Target, a zinc-finger domain-containing protein from Eubacteriales (possibly a single domain of it): MGKTFCRRCLMDEVLGEAEYVHMKEYISAIDDYIKTSEEEYEKRLSICKECDSLINGMCKLCGCFVEIRAAVKTNYCPNKNKYW

Starting binder, a nanobody: QVQLQESGGGLVQPGGSLRLSCAASGLPFIFLAMGWFRQAPGKEREFVAMIAASGDVTDYADSVKGRFTISRDNGKNTVYLQMDSLKPEDTAVYYCAAGIDNGGDPRSEKAYGSWGQGTQVTVSS

Predicted structure:
Amino acid sequence: MGKTFCRRCLMDEVLGEAEYVHMKEYISAIDDYIKTSEEEYEKRLSICKECDSLINGMCKLCGCFVEIRAAVKTNYCPNKNKYW
Amino acid sequence: QVQLQESGGGLVQPGGSLRLSCAASGLPFIFLAMGWFRQAPGKEREFVAMIAASGDVTDYADSVKGRFTISRDNGKNTVYLQMDSLKPEDTAVYYCAAGIDNGGDPRSEKAYGSWGQGTQVTVSS
């Protein structure tokens, strides 16, 4: 019985273990000058986990994984209301 | 690290159609934003189209909107550009581009870390 829709899932719940580790390493290696601080990153992700646009770890408005988008400090929420 | 191979270019008459393909390898395709850019002789390379990692979000240059369609097949790790109603102004080398979909500006070349070698499209009578 597989899930075809998960509103509160992030990458660790939708990806295979190897894919997840690869992307966590990518995020960890983002240049400090452009990487979101830990505090802001956790804040952004807590907002995305409650957002109706989150589907299977991706925001349906931008089409990318929220854990990756939120990690770049100059990014902002793609929603018109700019929740972050 | 991502390898990209374009195909489908050629010579076509005005009003004709072509479909470009670009096969990707080296990273899981589900993380990649895919884009098409083109460069006409003597001009800067310009954005044509993009498709986000999810496949549900696309964008097009105004000059091709309504005529070109980008799509992706995650089962084949391939992105496509269907080009209809071709004009002489569409003559260019077309480049496939890929990058981790991190929410950067997908119209900018800087969003894409990997590039194909290009395929020639010539629209001429």

The site spanned a target helix bearing Glu19, His22, Met23 and Tyr26, a loop from Met58 to Phe65, and the stretch beyond it. The binder initially set CDR1 against the helix, CDR2 against the loop, and CDR3 between Tyr26 and Asn75. Numbering is sequential along each chain, not by antibody convention.

All structures and binding changes here were computed, and none was checked by measurement. Each variant was made by mutating the incumbent, the best binder so far, and was compared with it.

The first mutation was S54N, in CDR2. Ser54 lay against the target's Met58 and Gly63 and shared a backbone hydrogen bond with Gly63. The prediction classed it as strongly affinity-reducing. The variant could not be placed reliably, leaving no contacts to explain the loss.

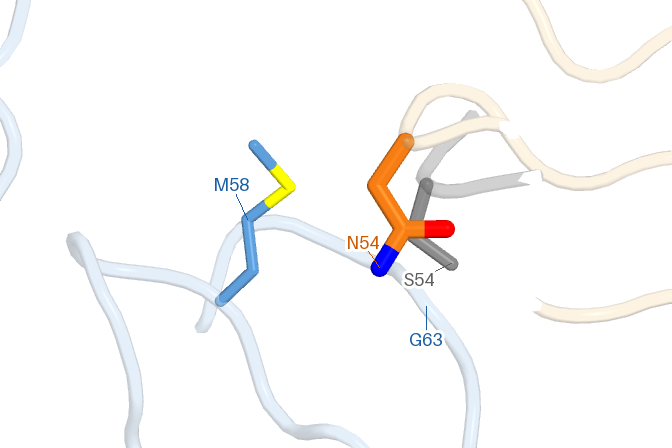
S54N beside the target's Met58 and Gly63, with the old side chain gray, the new one orange and target residues blue. In every panel, a dashed line is a polar contact in that particular model; some don't hold up in repeat predictions, and the text doesn't count them.

L27F changed a CDR1 leucine that rested on the target's His22. Versus the incumbent, this variant was predicted to be the stronger binder, and it took over. Phe27 kept His22 and also reached Met23, probably because a broad aromatic ring covers more of the helix face.

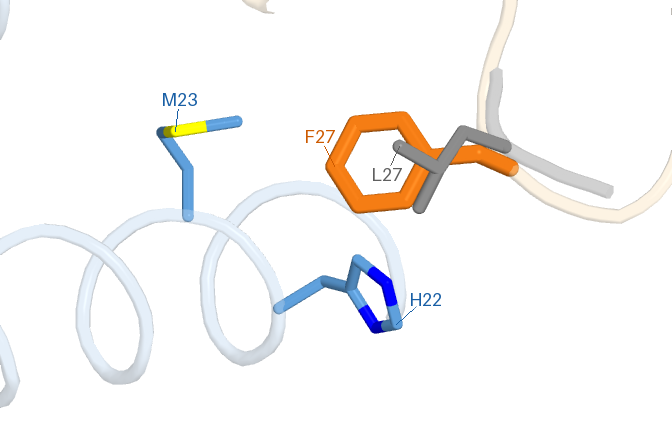
L27F with the target's His22 and Met23.

F27L/I30T restored that leucine and replaced Ile30, which leaned on the target's Glu19. The pair registered as a predicted regression. Leu27 touched only His22, Thr30 merely grazed Glu19 and Phe65, and the binder's Val57 left Gly63. Both mutations removed nonpolar surface, a plausible cost.

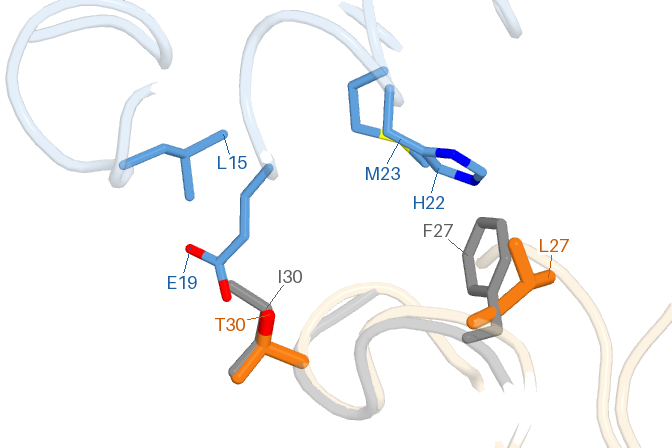
F27L/I30T with the target's Leu15, Glu19, His22 and Met23.

F27G removed the side chain covering the target's His22 and Met23. By the model's reckoning, the variant was weaker than the incumbent. Gly27 made no lasting contact, supporting the idea that the ring's packing was useful.

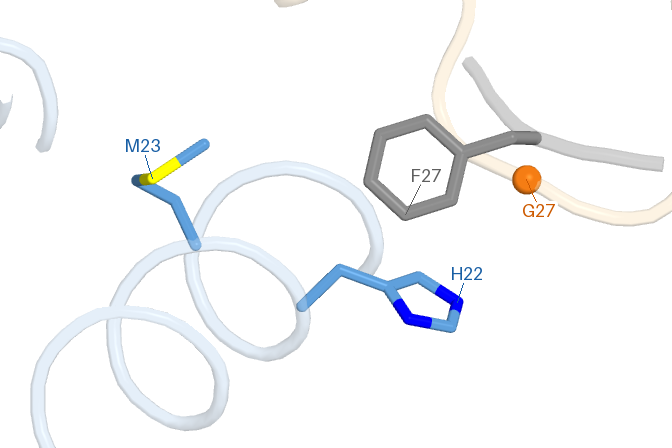
F27G with the target's His22 and Met23.

Next came I30R/V57I/D101W/G103E. Ile30 touched the target's Glu19, Val57 met Cys62 and Gly63, Asp101 met Cys64, and Gly103 brushed Arg69 and Asn75. Introducing all four gave much looser predicted binding, and no trustworthy complex emerged. Every replacement was larger, so crowding was possible, but no single mutation could be blamed.

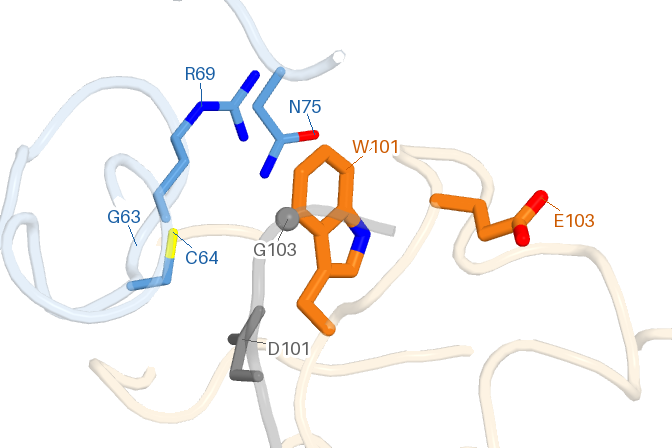
D101W/G103E, laid onto the earlier design's pose, with the target's Gly63, Cys64, Arg69 and Asn75.

A53V/N102S altered two loops. Ala53 shared a backbone hydrogen bond with the target's Gly63, while Asn102 hydrogen-bonded to Tyr26, made a backbone-mediated bond with Asn75 and touched Val72. The computed classification was strongly affinity-reducing. The binder shifted, and although Val53 gained Met58, Cys64 and Phe65, Ser102 made only glancing contacts. The binder's Ser54 also lost its bond to Gly63, and Phe27 left His22. The new packing apparently could not repay the lost hydrogen bonds.

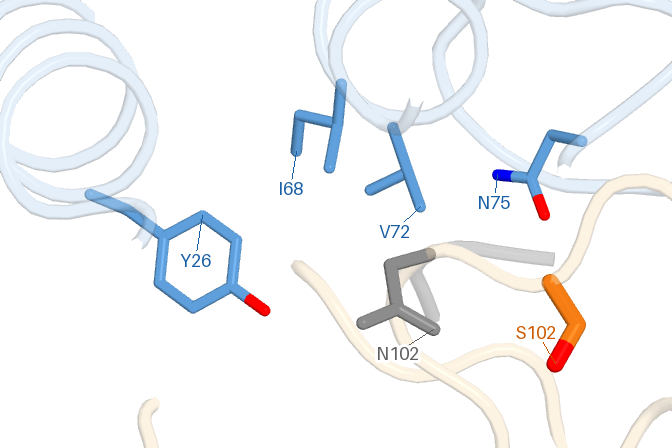
N102S with the target's Tyr26, Ile68, Val72 and Asn75.

N102Y/G104N replaced the same asparagine along with Gly104, which had no regular target contact. Against the incumbent, the variant was predicted to bind more strongly, and both mutations were kept. Tyr102 lay against the target's Cys62 and Cys64 and hydrogen-bonded to the Cys62 backbone. Asn104 rested on Tyr76 and bonded to Arg69 and the backbones of Thr74 and Tyr76. The binder's Asp101 traded Cys64 for a hydrogen bond to Asn75, and the Gly103 backbone bonded to Arg69. This polar network probably explained the gain, since an amide can both donate and accept hydrogen bonds, but neither mutation was tested alone.

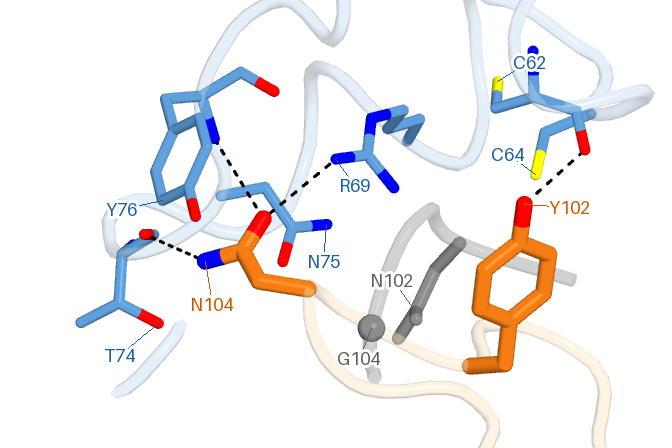
N102Y/G104N, with the old binder laid onto the new pose, beside the target's Cys62, Cys64, Arg69, Thr74, Asn75 and Tyr76.

F27I/P28L/S54D/N104I involved all three loops. Phe27 now sat on the target's Met23 and Tyr26, Pro28 on His22, and Ser54 on Met58 and Gly63, while Asn104 bonded to Arg69, Thr74 and Tyr76. The model recorded a steep regression and found no dependable placement. An isoleucine side chain cannot form Asn104's hydrogen bonds, though that was only one possible cause.

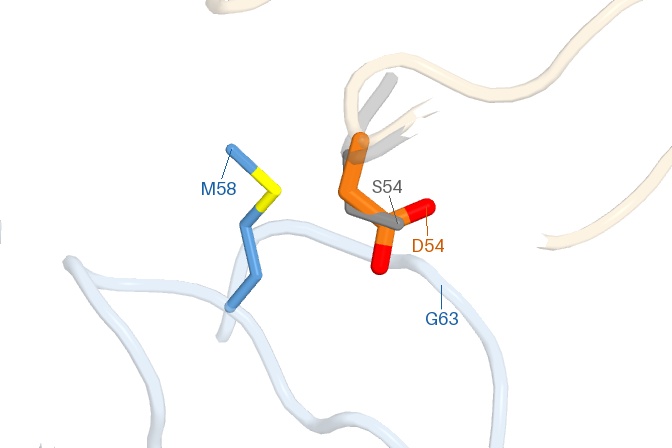
S54D with the target's Met58 and Gly63.

F31L/S54N paired the earlier mutation beside Met58 and Gly63 with a change to Phe31, which touched the target's Leu15, Glu19, Met23 and Phe65. The model rated it about as good as the incumbent, which stayed. Leu31 kept the three hydrophobic partners, and the binder's Pro28 picked up Glu19. Small gains and losses elsewhere may have cancelled. Asn54 retained the serine's contacts, so its earlier failure was evidently not a general intolerance of asparagine.

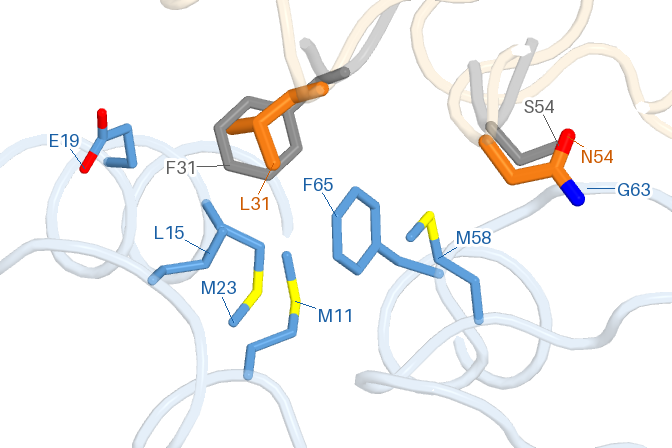
F31L/S54N with target residues including Leu15, Met23, Met58, Gly63 and Phe65.

F27N/S54T replaced the ring on the target's Met23 and Tyr26 and the serine at Met58 and Gly63. With these introduced, predicted binding loosened sharply, and the binder's position was uncertain. A small polar residue may suit that helix face poorly, or branched threonine may have strained CDR2.

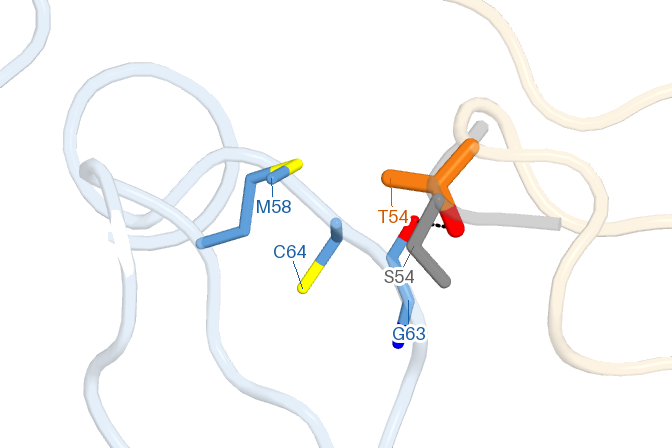
S54T with the target's Met58, Gly63 and Cys64.

S54N/I100P changed that serine again, together with Ile100, which leaned on the target's Tyr26. The pair was classed as affinity-enhancing in the prediction and became the incumbent. Asn54 preserved the existing contacts, while Pro100 touched both Tyr26 and Ile68. The binder's Phe31 gained Met11 and Ile68, and Ala53 gained Phe65. Proline restricts the backbone and may have settled CDR3 against this hydrophobic patch, although its effect was not isolated.

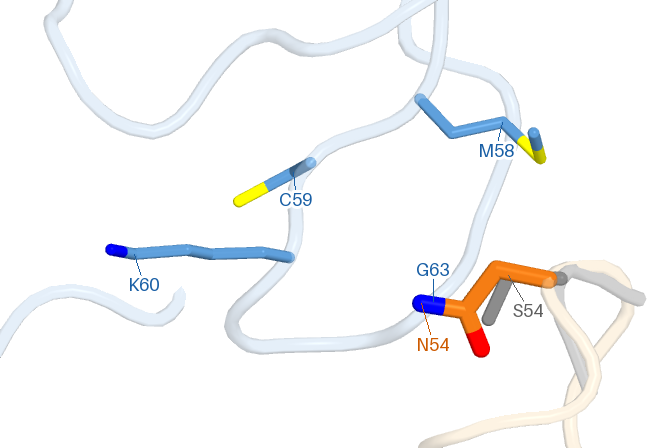
S54N with the target's Met58, Cys59, Lys60 and Gly63.

F27Y/A52S added a hydroxyl to each of two residues. Phe27 spanned the target's His22, Met23 and Tyr26, and Ala52 touched Gly63. Compared with the incumbent, this was predicted to be by far the weaker binder. Ser52 stayed on Gly63, but Tyr27 only skimmed His22 and Tyr26, and the contacts just gained by Phe31 and Ala53 vanished. Either hydroxyl may have disturbed a close fit.

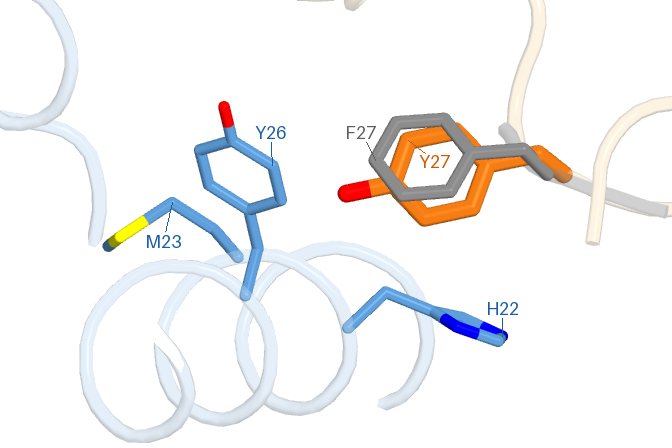
F27Y with the target's His22, Met23 and Tyr26.

F27W/P28T/A53F/P100Y changed Phe27 and Pro28 on the target helix, Ala53 at Gly63 and Phe65, and Pro100 at Tyr26 and Ile68. The computed result was a large regression, with no credible binding geometry. Three bulkier side chains and the loss of two prolines could have disrupted both packing and loop shape.

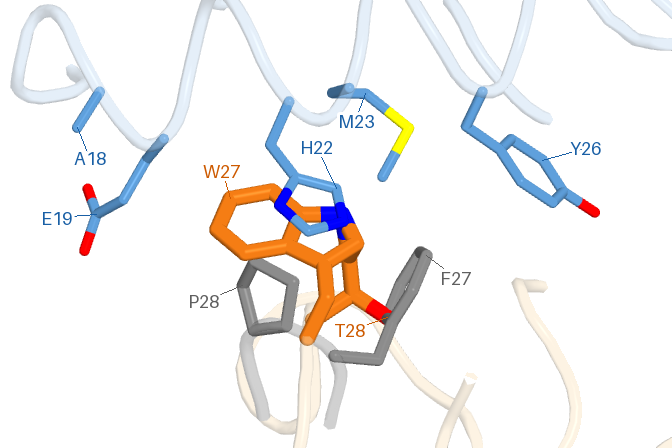
F27W/P28T, laid onto the earlier design's pose, with the target's Ala18, Glu19, His22, Met23 and Tyr26.

F31L/V57G shrank two side chains. Phe31 touched the target's Met11, Leu15, Glu19, Met23, Phe65 and Ile68, and Val57 covered Cys62 and Gly63. The model judged the variant weaker than the incumbent. Leu31 held only Leu15, Met23 and Phe65, and Gly57 fell out of contact. Since Leu31 had been tolerated before, losing valine's packing was the likelier cause, though unproven.

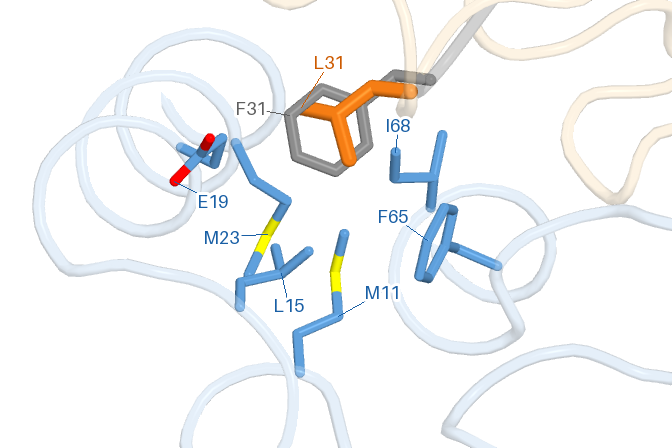
F31L with the target's Met11, Leu15, Glu19, Met23, Phe65 and Ile68.

F31L/G99S/Y112W/G113E combined that same Phe31 mutation with changes to three CDR3 residues that made no consistent target contact. Introducing them tightened predicted binding, and all four were carried forward. Glu113 lay against the target's Tyr26 and hydrogen-bonded to it, while Ser99 and Trp112 stayed off the interface. Leu31 kept its three hydrophobic partners, Pro28 gained Glu19, and Phe27 lost His22 and Met23. A carboxylate is a good acceptor for a tyrosine hydroxyl, making Glu113 an attractive explanation, but changes in loop shape could also have contributed.

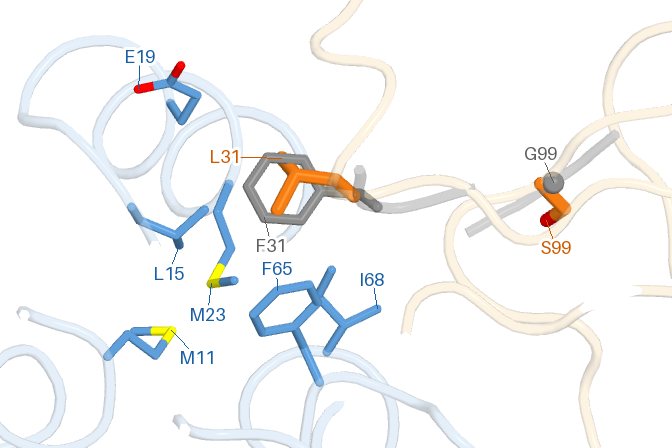
F31L/G99S with the target's Met11, Leu15, Glu19, Met23, Phe65 and Ile68.

Y102W replaced the tyrosine that touched the target's Cys62 and Cys64 and bonded to the Cys62 backbone. The model classed it as affinity-reducing. Trp102 still touched both cysteines but lost the hydrogen bond, suggesting that tyrosine's hydroxyl contributed something a larger ring could not.

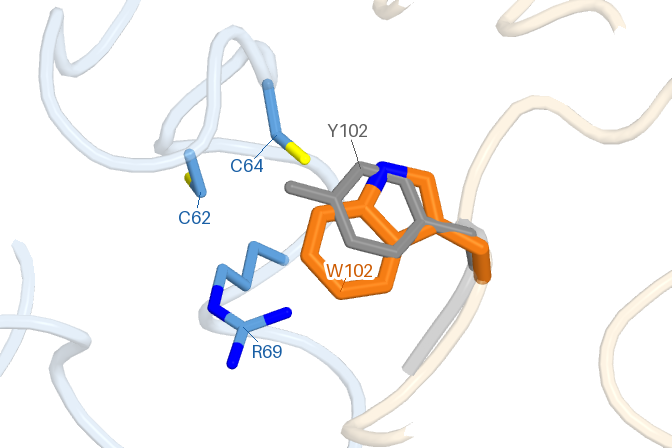
Y102W with the target's Cys62, Cys64 and Arg69.

L31I exchanged the leucine on the target's Leu15, Met23 and Phe65 for its isomer. The variant was predicted to bind about as well as the incumbent, which was retained. Ile31 kept the same partners, so this patch seemed indifferent to branching. The binder's Phe27 regained His22 and Asp101 formed a salt bridge with Arg69, without evident net benefit.

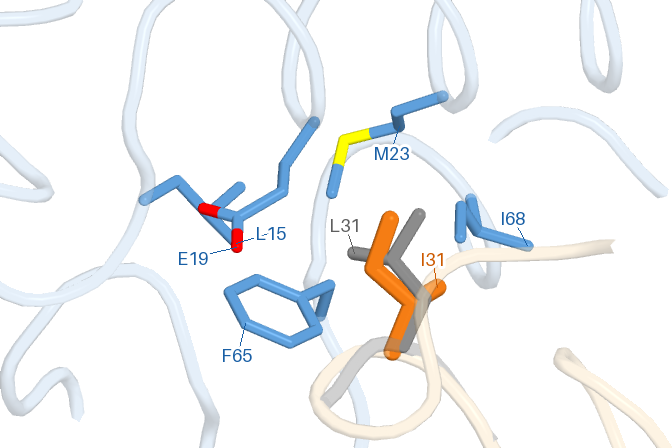
L31I with the target's Leu15, Glu19, Met23, Phe65 and Ile68.

In P28S/I30M/P100L/G103A, the original Pro28 touched the target's Glu19 and His22, Ile30 touched Leu15 and Glu19, Pro100 touched Tyr26 and Ile68, and the Gly103 backbone bonded to Arg69. The prediction was a major regression. Yet the replacements kept those partners, Ser28 now hydrogen-bonded to His22, and Phe27 simply traded Tyr26 for His22. The contacts did not explain the loss, though replacing two prolines and a glycine may have altered the loops' preferred shapes.

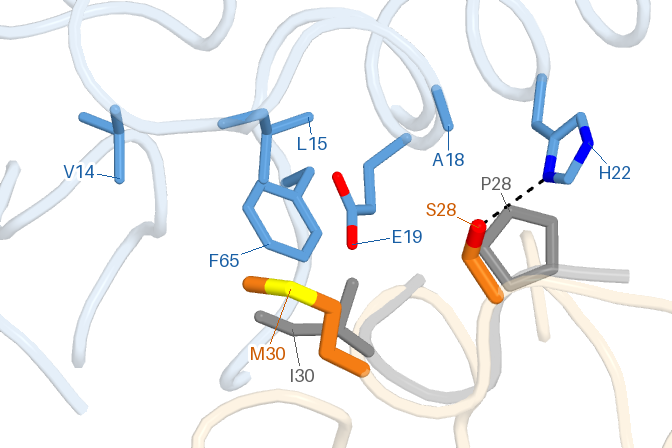
I30M/P28S with the target's Val14, Leu15, Ala18, Glu19, His22 and Phe65.

The best design overall carried L27F/F31L/S54N/G99S/I100P/N102Y/G104N/Y112W/G113E. It had a confidently modelled interface and was predicted to bind far better than the starting nanobody.

Final binder: QVQLQESGGGLVQPGGSLRLSCAASGFPFILLAMGWFRQAPGKEREFVAMIAANGDVTDYADSVKGRFTISRDNGKNTVYLQMDSLKPEDTAVYYCAASPDYGNDPRSEKAWESWGQGTQVTVSS

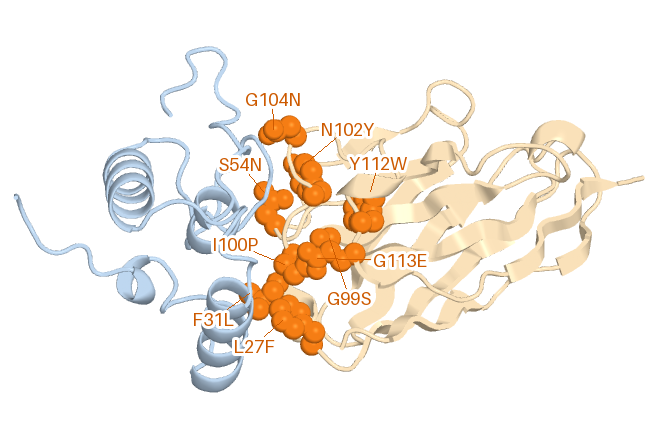
The whole final complex, with the target pale blue, the binder pale orange and side chains that differ from the start as orange spheres.

For this target, the predictions favored nonpolar packing along the helix: phenylalanine at binder position 27, and leucine, isoleucine or phenylalanine at 31 against the target's Leu15, Met23 and Phe65. In CDR2 they favored keeping the small Ala52 and Ala53, the backbone bonds to the target's Gly63, and Val57 over Cys62. Position 54 accepted serine or, depending on the other residues, asparagine.

In CDR3 they favored Pro100 against the target's Tyr26 and Ile68, with well-placed hydrogen bonds nearby: the binder's Tyr102 to the Cys62 backbone, Asn104 to Arg69 and the Thr74 backbone, Asp101 to Asn75, and Glu113 to Tyr26. Of these, only Tyr102 was probed by a single mutation. The predictions argued against shrinking Phe27 or putting tryptophan at 102. Less certainly, because the mutations came in groups, they also disfavored adding polar groups at 27 or 52, enlarging several interface residues at once, and replacing Pro28 and Pro100.